# Antibody Fv variants against a Bradyrhizobium DUF6894 protein

The target was a DUF6894 domain-containing protein from Bradyrhizobium.

Target sequence: MNRYFFDIQSGRDFFADEEGLPLPNLKAAEVKAMQTLTGIAKESVFQSKRPDLAVEVRSSTEQLFCVSIVHRNSSTTH

Starting Fv, numbered sequentially along each chain: VH: QVQLVQSGAEVKKPGSSVKVSCKASGYTFGKRSISWVRQAPGQGLEYLGIIYIRLRTTNYNEKFKGRVTITADKSTSTAYMELSSLRSEDTAVYYCARGLSSSSSDSYGFDVWGQGTMVTVSS VL: DVVMTQSPLSLPVTLGQPASISCRSSQSLVDDEGNTPLYWFQQRPGQSPRRLIYEASNRASGVPDRFSGSGSGTDFTLKISRVEAEDVGVYYCMQQSPEVGTFGQGTKLEIK

This is the structural model for those sequences.
């Protein structure tokens, strides 16, 4: 078991994970990040919202990966 | 002030279910996990399970073999523990307690406990 | 499952004398980060448990300095340097290193 931390970005809101979650390996952390991301996305739809979402996964010492949903309008340019 | 306030005592028949609530106040509810612990009359403490609220993740003591379900409602800052297929040996006081935070050395888990909920299972 | 074994289960003590409670885990509690998620709780008659010690040796806020925790790996000790009447109750060790925690059987401290 390793402890993984799941920081959540939802639009402008940021929620640092201070507790973490014990999981057996990195693959389990990837699955959990996707489940968390999709759960938040589903709640947002019920509230008629579409924030950009990200789940940043880290160990106690380093960032490991990020999964995200970005809403893109075909008319948006930068 | 941080508090965990539990629902009132319950009397149940064998084979039924009980759902105990634990309402949090004084901190951001989803920020810390909630654990559930019970104590049969005259006996020791027994761990039931834990919910990591923002991560929607639960871990249960295998002893209960799928009889325990822990949930949380962020809109009411309330965690729930449901125990099904009740037996007389499930008669106990049920406690909730909050999990750890890495923000300070004195913020480690189990610092705040609910007042306990007596559940009596009798014929 | 991690099994926590306390000794003694009953501890009659004279006021002002030291007390020592042992807790042994069936496997090492040191995690990959070097932390030891070992707790000591006090439960006074009719009350919810109260955290005394976290991380094996750290005294919680508001806990008198006569309480101390020590140990590592599998063997842990709670000591009370000078027992007071308010110390009557049951003391539990608990570990949180696997997916769910486990408690020791408890040690009932009584004044002789």
């Amino acid at each position: 078991m390793n402890r993984y931390f799941f920081d959540i970005q939802s639009g402008r809101d940021f929620f640092a994970d201070e507790e973490g979650l014990p999981l057996p390996n990195l693959k389990a952390a990837e699955v959990k990040a996707m489940q968390t991301l999709t759960g938040i996305a589903k709640e947002s739809v019920f509230q008629s919202k579409r924030p950009d979402l990200a789940v940043e996964v880290r160990s106690s010492t380093e960032q490991l990966f990020c999964v995200s949903i970005v809403h893109r309008n075909s008319s948006t340019t930068h | 002030q941080v508090q965990l306030v539990q629902s009132g005592a319950e009397v149940k028949k064998p084979g039924s279910s009980v759902k105990v609530s634990c309402k949090a106040s004084g901190y951001t509810f989803g920020k810390r996990s909630i654990s559930w612990v019970r104590q049969a009359p005259g006996q020791g403490l027994e761990y039931l399970g834990i919910i990591y609220i923002r991560l929607r993740t639960t871990n249960y003591n295998e002893k209960f073999k799928g009889r325990v379900t822990i949930t949380a409602d962020k809109s009411t800052s309330t965690a729930y523990m449901e125990l099904s297929s009740l037996r007389s040996e499930d008669t106990a006081v049920y406690y909730c307690a909050r999990g750890l935070s890495s923000s300070s050395s004195d913020s480690y888990g189990f610092d705040v406990w609910g007042q306990g909920t007596m559940v009596t299972v009798s014929s | 499952d991690v099994v926590m074994t306390q000794s003694p289960l009953s501890l009659p003590v004279t006021l002002g004398q030291p007390a020592s409670i042992s807790c042994r885990s069936s496997q090492s509690l040191v995690d990959d980060e070097g932390n030891t998620p070992l707790y000591w709780f006090q439960q006074r008659p009719g009350q919810s448990p109260r955290r005394l010690i976290y991380e094996a040796s750290n005294r919680a806020s508001g806990v008198p300095d006569r309480f101390s925790g020590s140990g590592s790996g599998t063997d842990f000790t709670l000591k009370i340097s000078r027992v007071e009447a308010e110390d009557v109750g049951v003391y539990y060790c608990m570990q949180q290193s696997p997916e769910v925690g486990t408690f020791g059987q408890g040690t009932k401290l009584e004044i002789k």

All structures were predicted, and every binding outcome was computed from them rather than measured.

## Round 1: VH Y52S

VH Y52, in CDR-H2, rested against target E19, L21 and P22. Predicted affinity after its mutation to serine stood far below that of the parent sequence, which was retained. The variant could not be placed reliably on the target. Serine was probably too small to cover the surface beneath the aromatic ring.

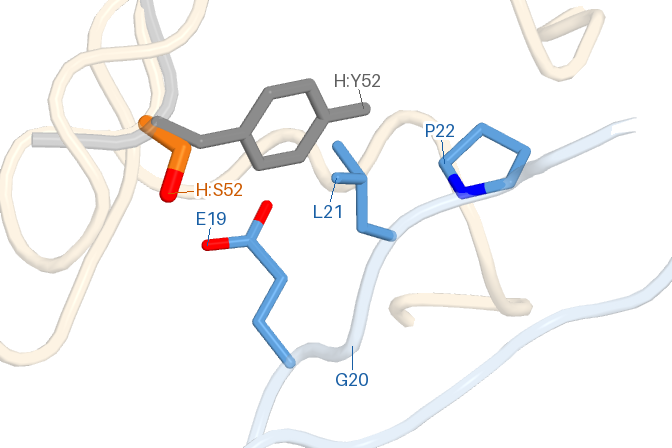
VH Y52S overlaid on the parent pose near target E19, G20, L21 and P22, with the old side chain gray, the new one orange and target residues blue. The close-ups each come from a single predicted structure, whose polar contacts are dashed; the text goes by what most predictions agree on, which may be fewer bonds.

## Round 2: VL V30L

VL V30, in CDR-L1, had no consistent contact with the target. Taking on leucine brought essentially no change in predicted binding, and valine stayed. Leucine was equally disengaged, which may explain the tolerance, although VL E33 lost its hydrogen bond to target S60.

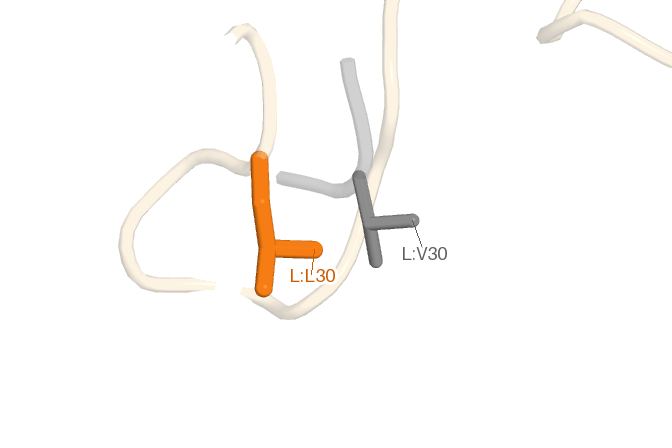
VL V30L, with no target residue near enough to show.

## Round 3: VH S33N

VH S33, in CDR-H1, hydrogen-bonded to target E19 through both backbone and side chain. Asparagine appeared to leave modelled affinity lower and was dropped. No dependable binding geometry emerged, and the longer amide may have been unable to reproduce the hydroxyl's bond.

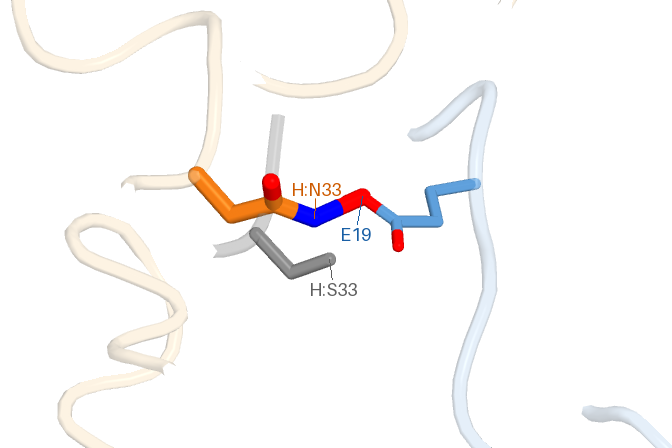
VH S33N beside target E19.

## Round 4: VL E33D

VL E33, in CDR-L1, made a hydrogen bond to target S60. Computed affinity with aspartate stood about level with that of the parent sequence, which was kept. The shorter acid only grazed target N2, R3 and S60, suggesting that the bond contributed little in this background.

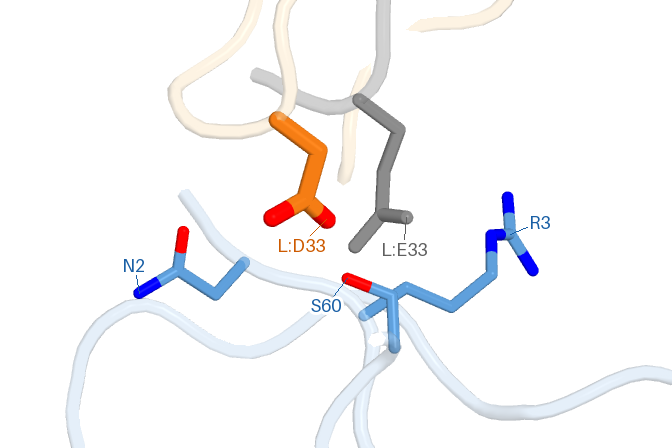
VL E33D near target N2, R3 and S60.

## Round 5: VH R54A

VH R54, in CDR-H2, lay against target F15. Trimming it to alanine made no appreciable difference to predicted binding, and the mutation was not adopted. Alanine still met target F15. VH K31 also reached that ring and VL P98 reached target P22, while VH S101 lost its hydrogen bond to target E18. Arginine's length and charge were apparently dispensable.

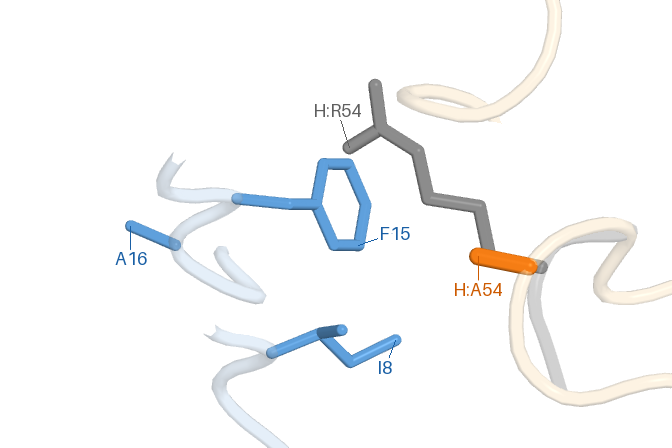
VH R54A with target I8, F15 and A16.

## Round 6: VH T57W

VH T57, in CDR-H2, touched target L21 and K32 and hydrogen-bonded to the latter. Tryptophan seemed to leave expected affinity where it was, so threonine remained. The indole contacted target L21, L23 and K32, the VH L55 backbone bonded to target T36, and VH R56 met target I40. These gains may simply have offset the lost bond to the lysine.

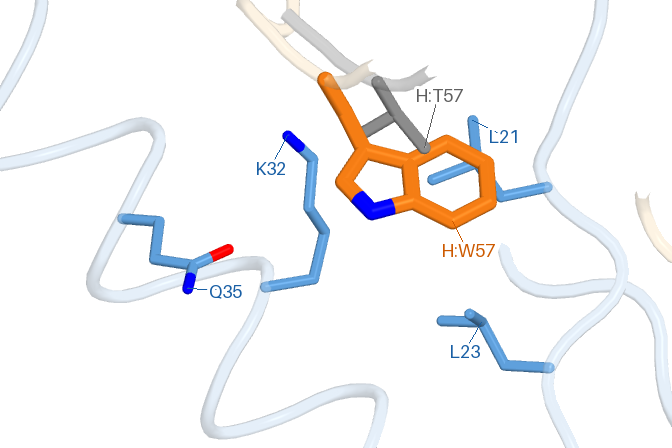
VH T57W among target L21, L23, K32 and Q35.

## Round 7: VH L55M

VH L55, in CDR-H2, sat on the hydrophobic target residues F6 and L21. With methionine, predicted affinity roughly matched that of the parent sequence, and leucine was kept. Methionine preserved both contacts and extended to target K32 and T36, while VH R54 gained a salt bridge to target D17 and a hydrogen bond to the target F6 backbone. Why these additions brought no benefit was unclear.

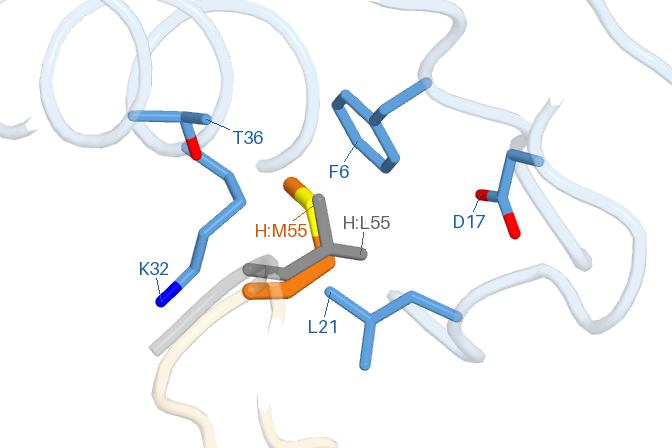
VH L55M with target F6, D17, L21, K32 and T36.

## Round 8: VH L100R

VH L100, in CDR-H3, leaned on target E19. Taking on arginine resulted in an improvement in predicted binding, and this variant became the parent sequence. Arginine lay against target E19 and R3, despite sharing the latter's positive charge. Its long, flexible chain and the nearby acid may have outweighed the repulsion, though no salt bridge was seen.

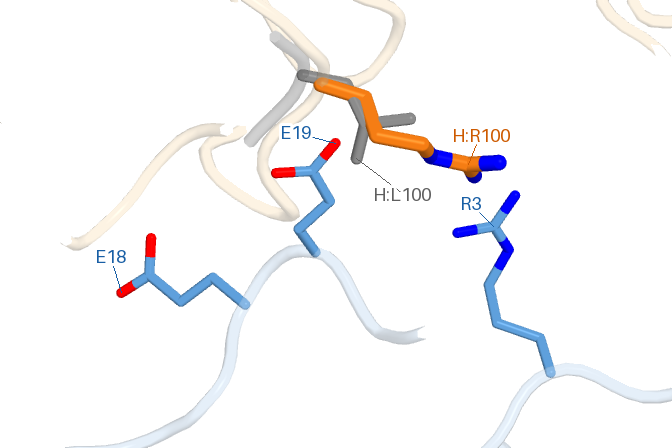
VH L100R near target R3, E18 and E19.

## Round 9: VH S101Y

VH S101, in CDR-H3, hydrogen-bonded to target E18. Tyrosine appeared to leave computed affinity lower and was set aside. It bonded to and pressed against the same glutamate, but VH S103 lost its own hydrogen bond there. The ring probably disturbed the cluster of small donors around the acid.

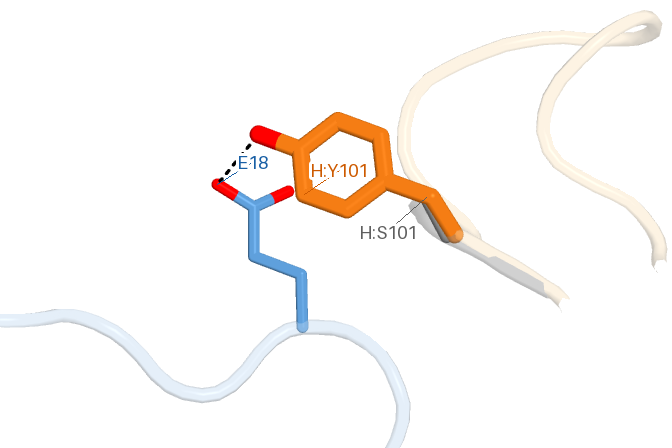
VH S101Y beside target E18.

## Round 10: VH S33T

Threonine added a methyl group to VH S33, the double hydrogen-bonding partner of target E19. Predicted affinity afterwards stood far below that of the parent sequence, so serine stayed. The modelled complex was uncertain. Because the hydroxyl was preserved, crowding by the branched side chain seemed the likeliest cause.

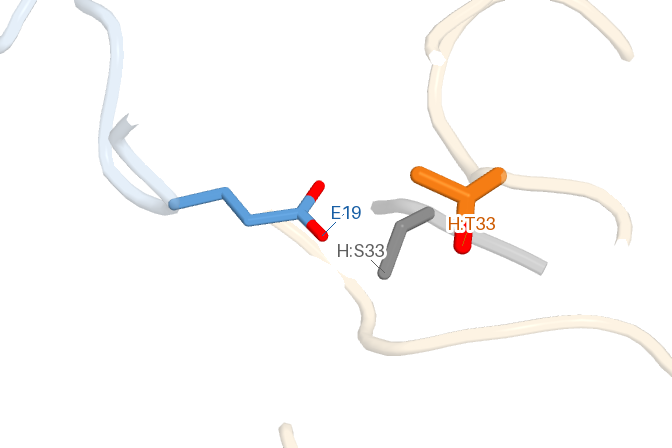
VH S33T beside target E19.

## Round 11: VH S33M

Methionine replaced the VH S33 hydroxyl that bonded to target E19 with a flexible, nonpolar chain. The result was a large loss of predicted binding, and the mutation was discarded. No trustworthy arrangement was obtained, plausibly because methionine added bulk while offering the carboxylate no side-chain donor.

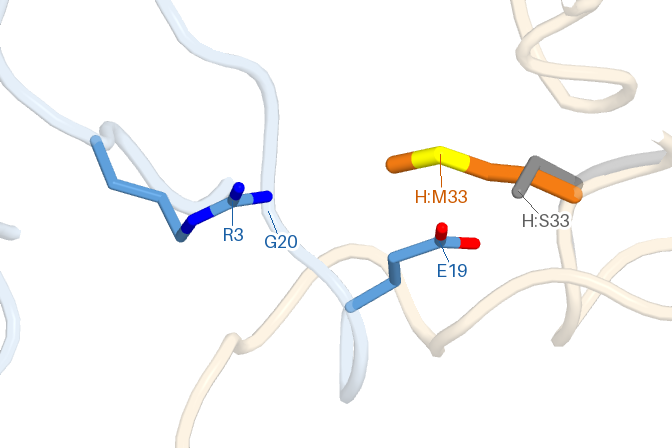
VH S33M overlaid on the parent pose near target R3, E19 and G20.

## Round 12: VH S33W

Tryptophan put an indole where VH S33 had held target E19. It seemed to leave modelled affinity much lower, and the parent sequence was unchanged. The Fv had no convincing placement. Although indole can donate a hydrogen bond, it presumably could not fit a space suited to serine.

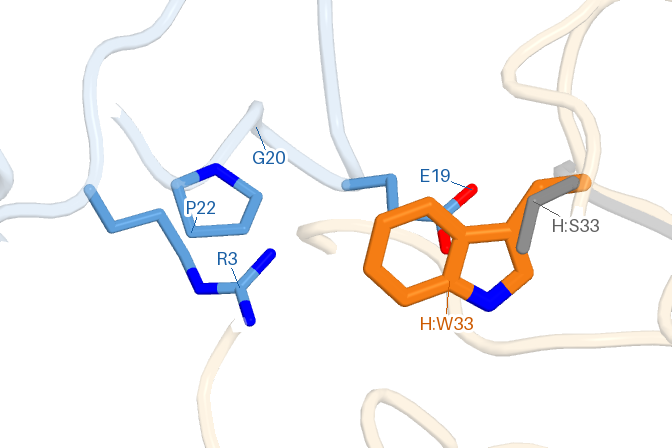
VH S33W overlaid on the parent pose near target R3, E19, G20 and P22.

## Round 13: VH R100N

VH R100 lay along target R3 and E19. Expected affinity after mutation to asparagine fell far short of the parent sequence, and arginine was retained. The new residue touched target E19 and bonded to it through its backbone, but no longer reached target R3. That bond apparently could not replace arginine's reach and charge.

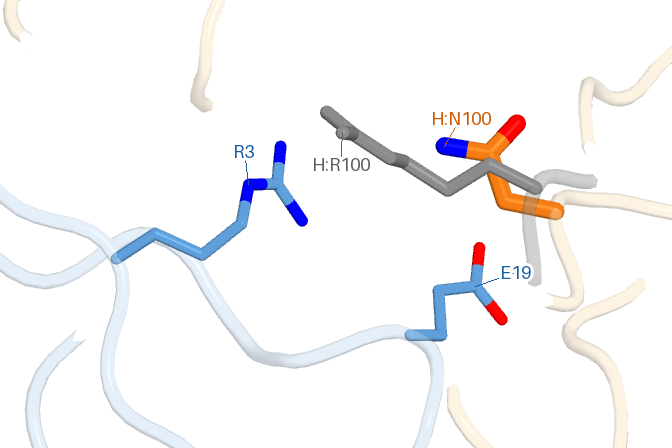
VH R100N with target R3 and E19.

## Round 14: VH R100W

Tryptophan next replaced VH R100 beside target R3 and E19. The exchange brought a large loss of computed binding and was not carried forward. No reliable complex was available to inspect, but a broad, rigid, neutral ring was probably a poor substitute for a slender cation.

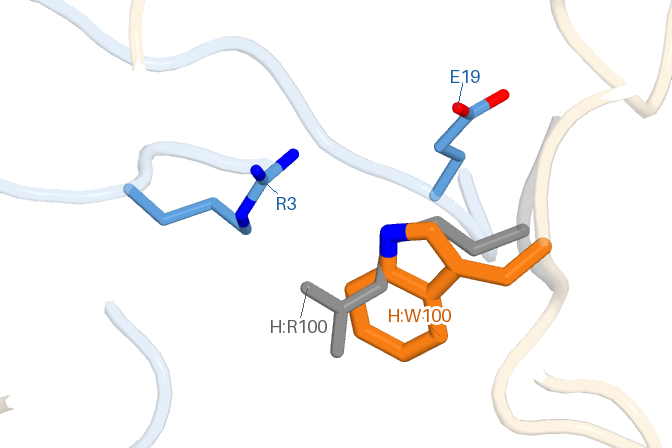
VH R100W with target R3 and E19.

## Round 15: VH R54W

VH R54, still resting on target F15, was mutated to tryptophan. This appeared to leave predicted affinity much higher, and the variant became the parent sequence. The indole spread across target F15, D17 and E19 and hydrogen-bonded to the aspartate. VH K31 also met target F15, whereas packing was lost between VH T57 and target L21, VH S102 and target E18, and VL E99 and target M1. Since alanine had been neutral, the gain probably came from tryptophan's broad face and ring NH rather than from removing arginine.

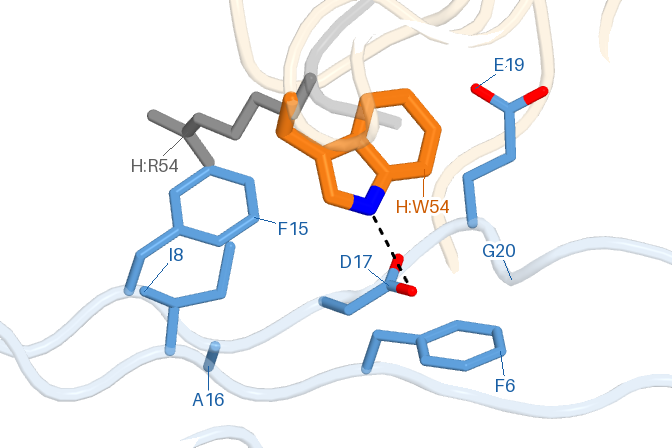
VH R54W among target F6, I8, F15, D17 and E19.

## Round 16: VL P37Y

VL P37, in CDR-L1, made no persistent target contact. Modelled affinity with tyrosine stood above that of the parent sequence, and the mutation was carried forward. The ring reached target M1 and R3, VL D31 settled against target M1 and N2, and VL E33 hydrogen-bonded to target T61. VH L55 lost contact with target T36, and VL D32 lost a bond to the target M1 backbone. Tyrosine likely filled a gap beside the target's N-terminus.

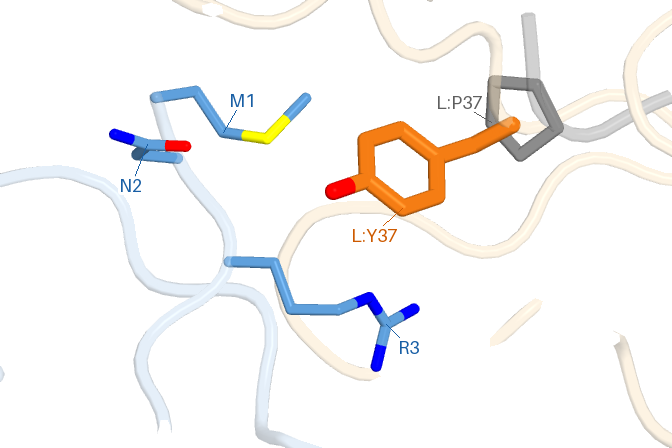
VL P37Y near target M1, N2 and R3.

## Round 17: VL P98M

VL P98, in CDR-L3, nestled against target M1, P22 and L23. Taking on methionine produced essentially no change in predicted binding, and proline stayed. Methionine only brushed target P22, VH L55 regained target T36, and VH T57 lost its hydrogen bond to target K32. The proline's contacts therefore seemed nonessential.

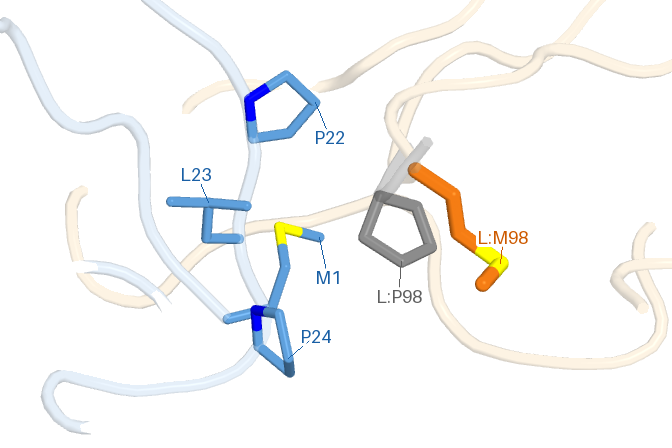
VL P98M near target M1, P22, L23 and P24.

## The resulting Fv

The best design combined VH R54W, VH L100R and VL P37Y, and was predicted to bind far better than the starting Fv, with a confidently modelled interface.

Final sequence: VH: QVQLVQSGAEVKKPGSSVKVSCKASGYTFGKRSISWVRQAPGQGLEYLGIIYIWLRTTNYNEKFKGRVTITADKSTSTAYMELSSLRSEDTAVYYCARGRSSSSSDSYGFDVWGQGTMVTVSS VL: DVVMTQSPLSLPVTLGQPASISCRSSQSLVDDEGNTYLYWFQQRPGQSPRRLIYEASNRASGVPDRFSGSGSGTDFTLKISRVEAEDVGVYYCMQQSPEVGTFGQGTKLEIK

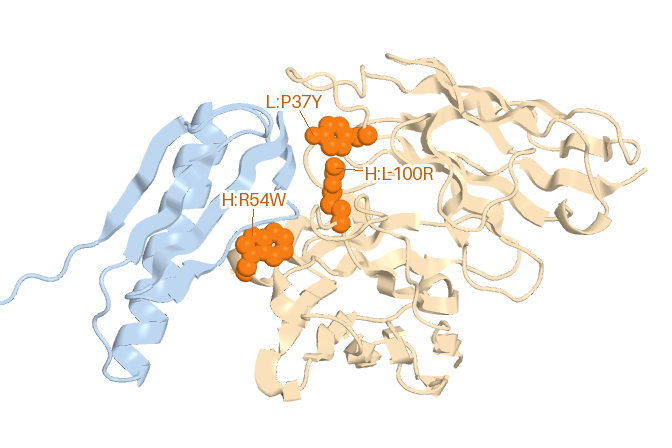
The final complex, with the target pale blue, the Fv pale orange and side chains that differ from the start as orange spheres.

## What the predictions favored

The predictions favored small hydrogen-bonding residues around the target's acidic loop: VH S33 at target E19, and VH S101, S102 and S103 at target E18. Beside them, they preferred a long, flexible arginine at VH 100.

Aromatic residues were favored where there was surface to cover, with VH Y52 on target L21, VH W54 across target F15, D17 and E19, and VL Y37 against target M1 and R3. Hydrophobic VH L55 and a salt bridge from VH R56 to target E43 added to the modelled interface, though the bridge was never tested.

The changes to avoid were enlarging VH S33, even by a methyl group, shrinking VH Y52 to serine, putting tyrosine at VH 101, and exchanging VH R100 for asparagine or tryptophan. Extra contacts alone, as at VH 55 and 57, did not ensure stronger predicted binding.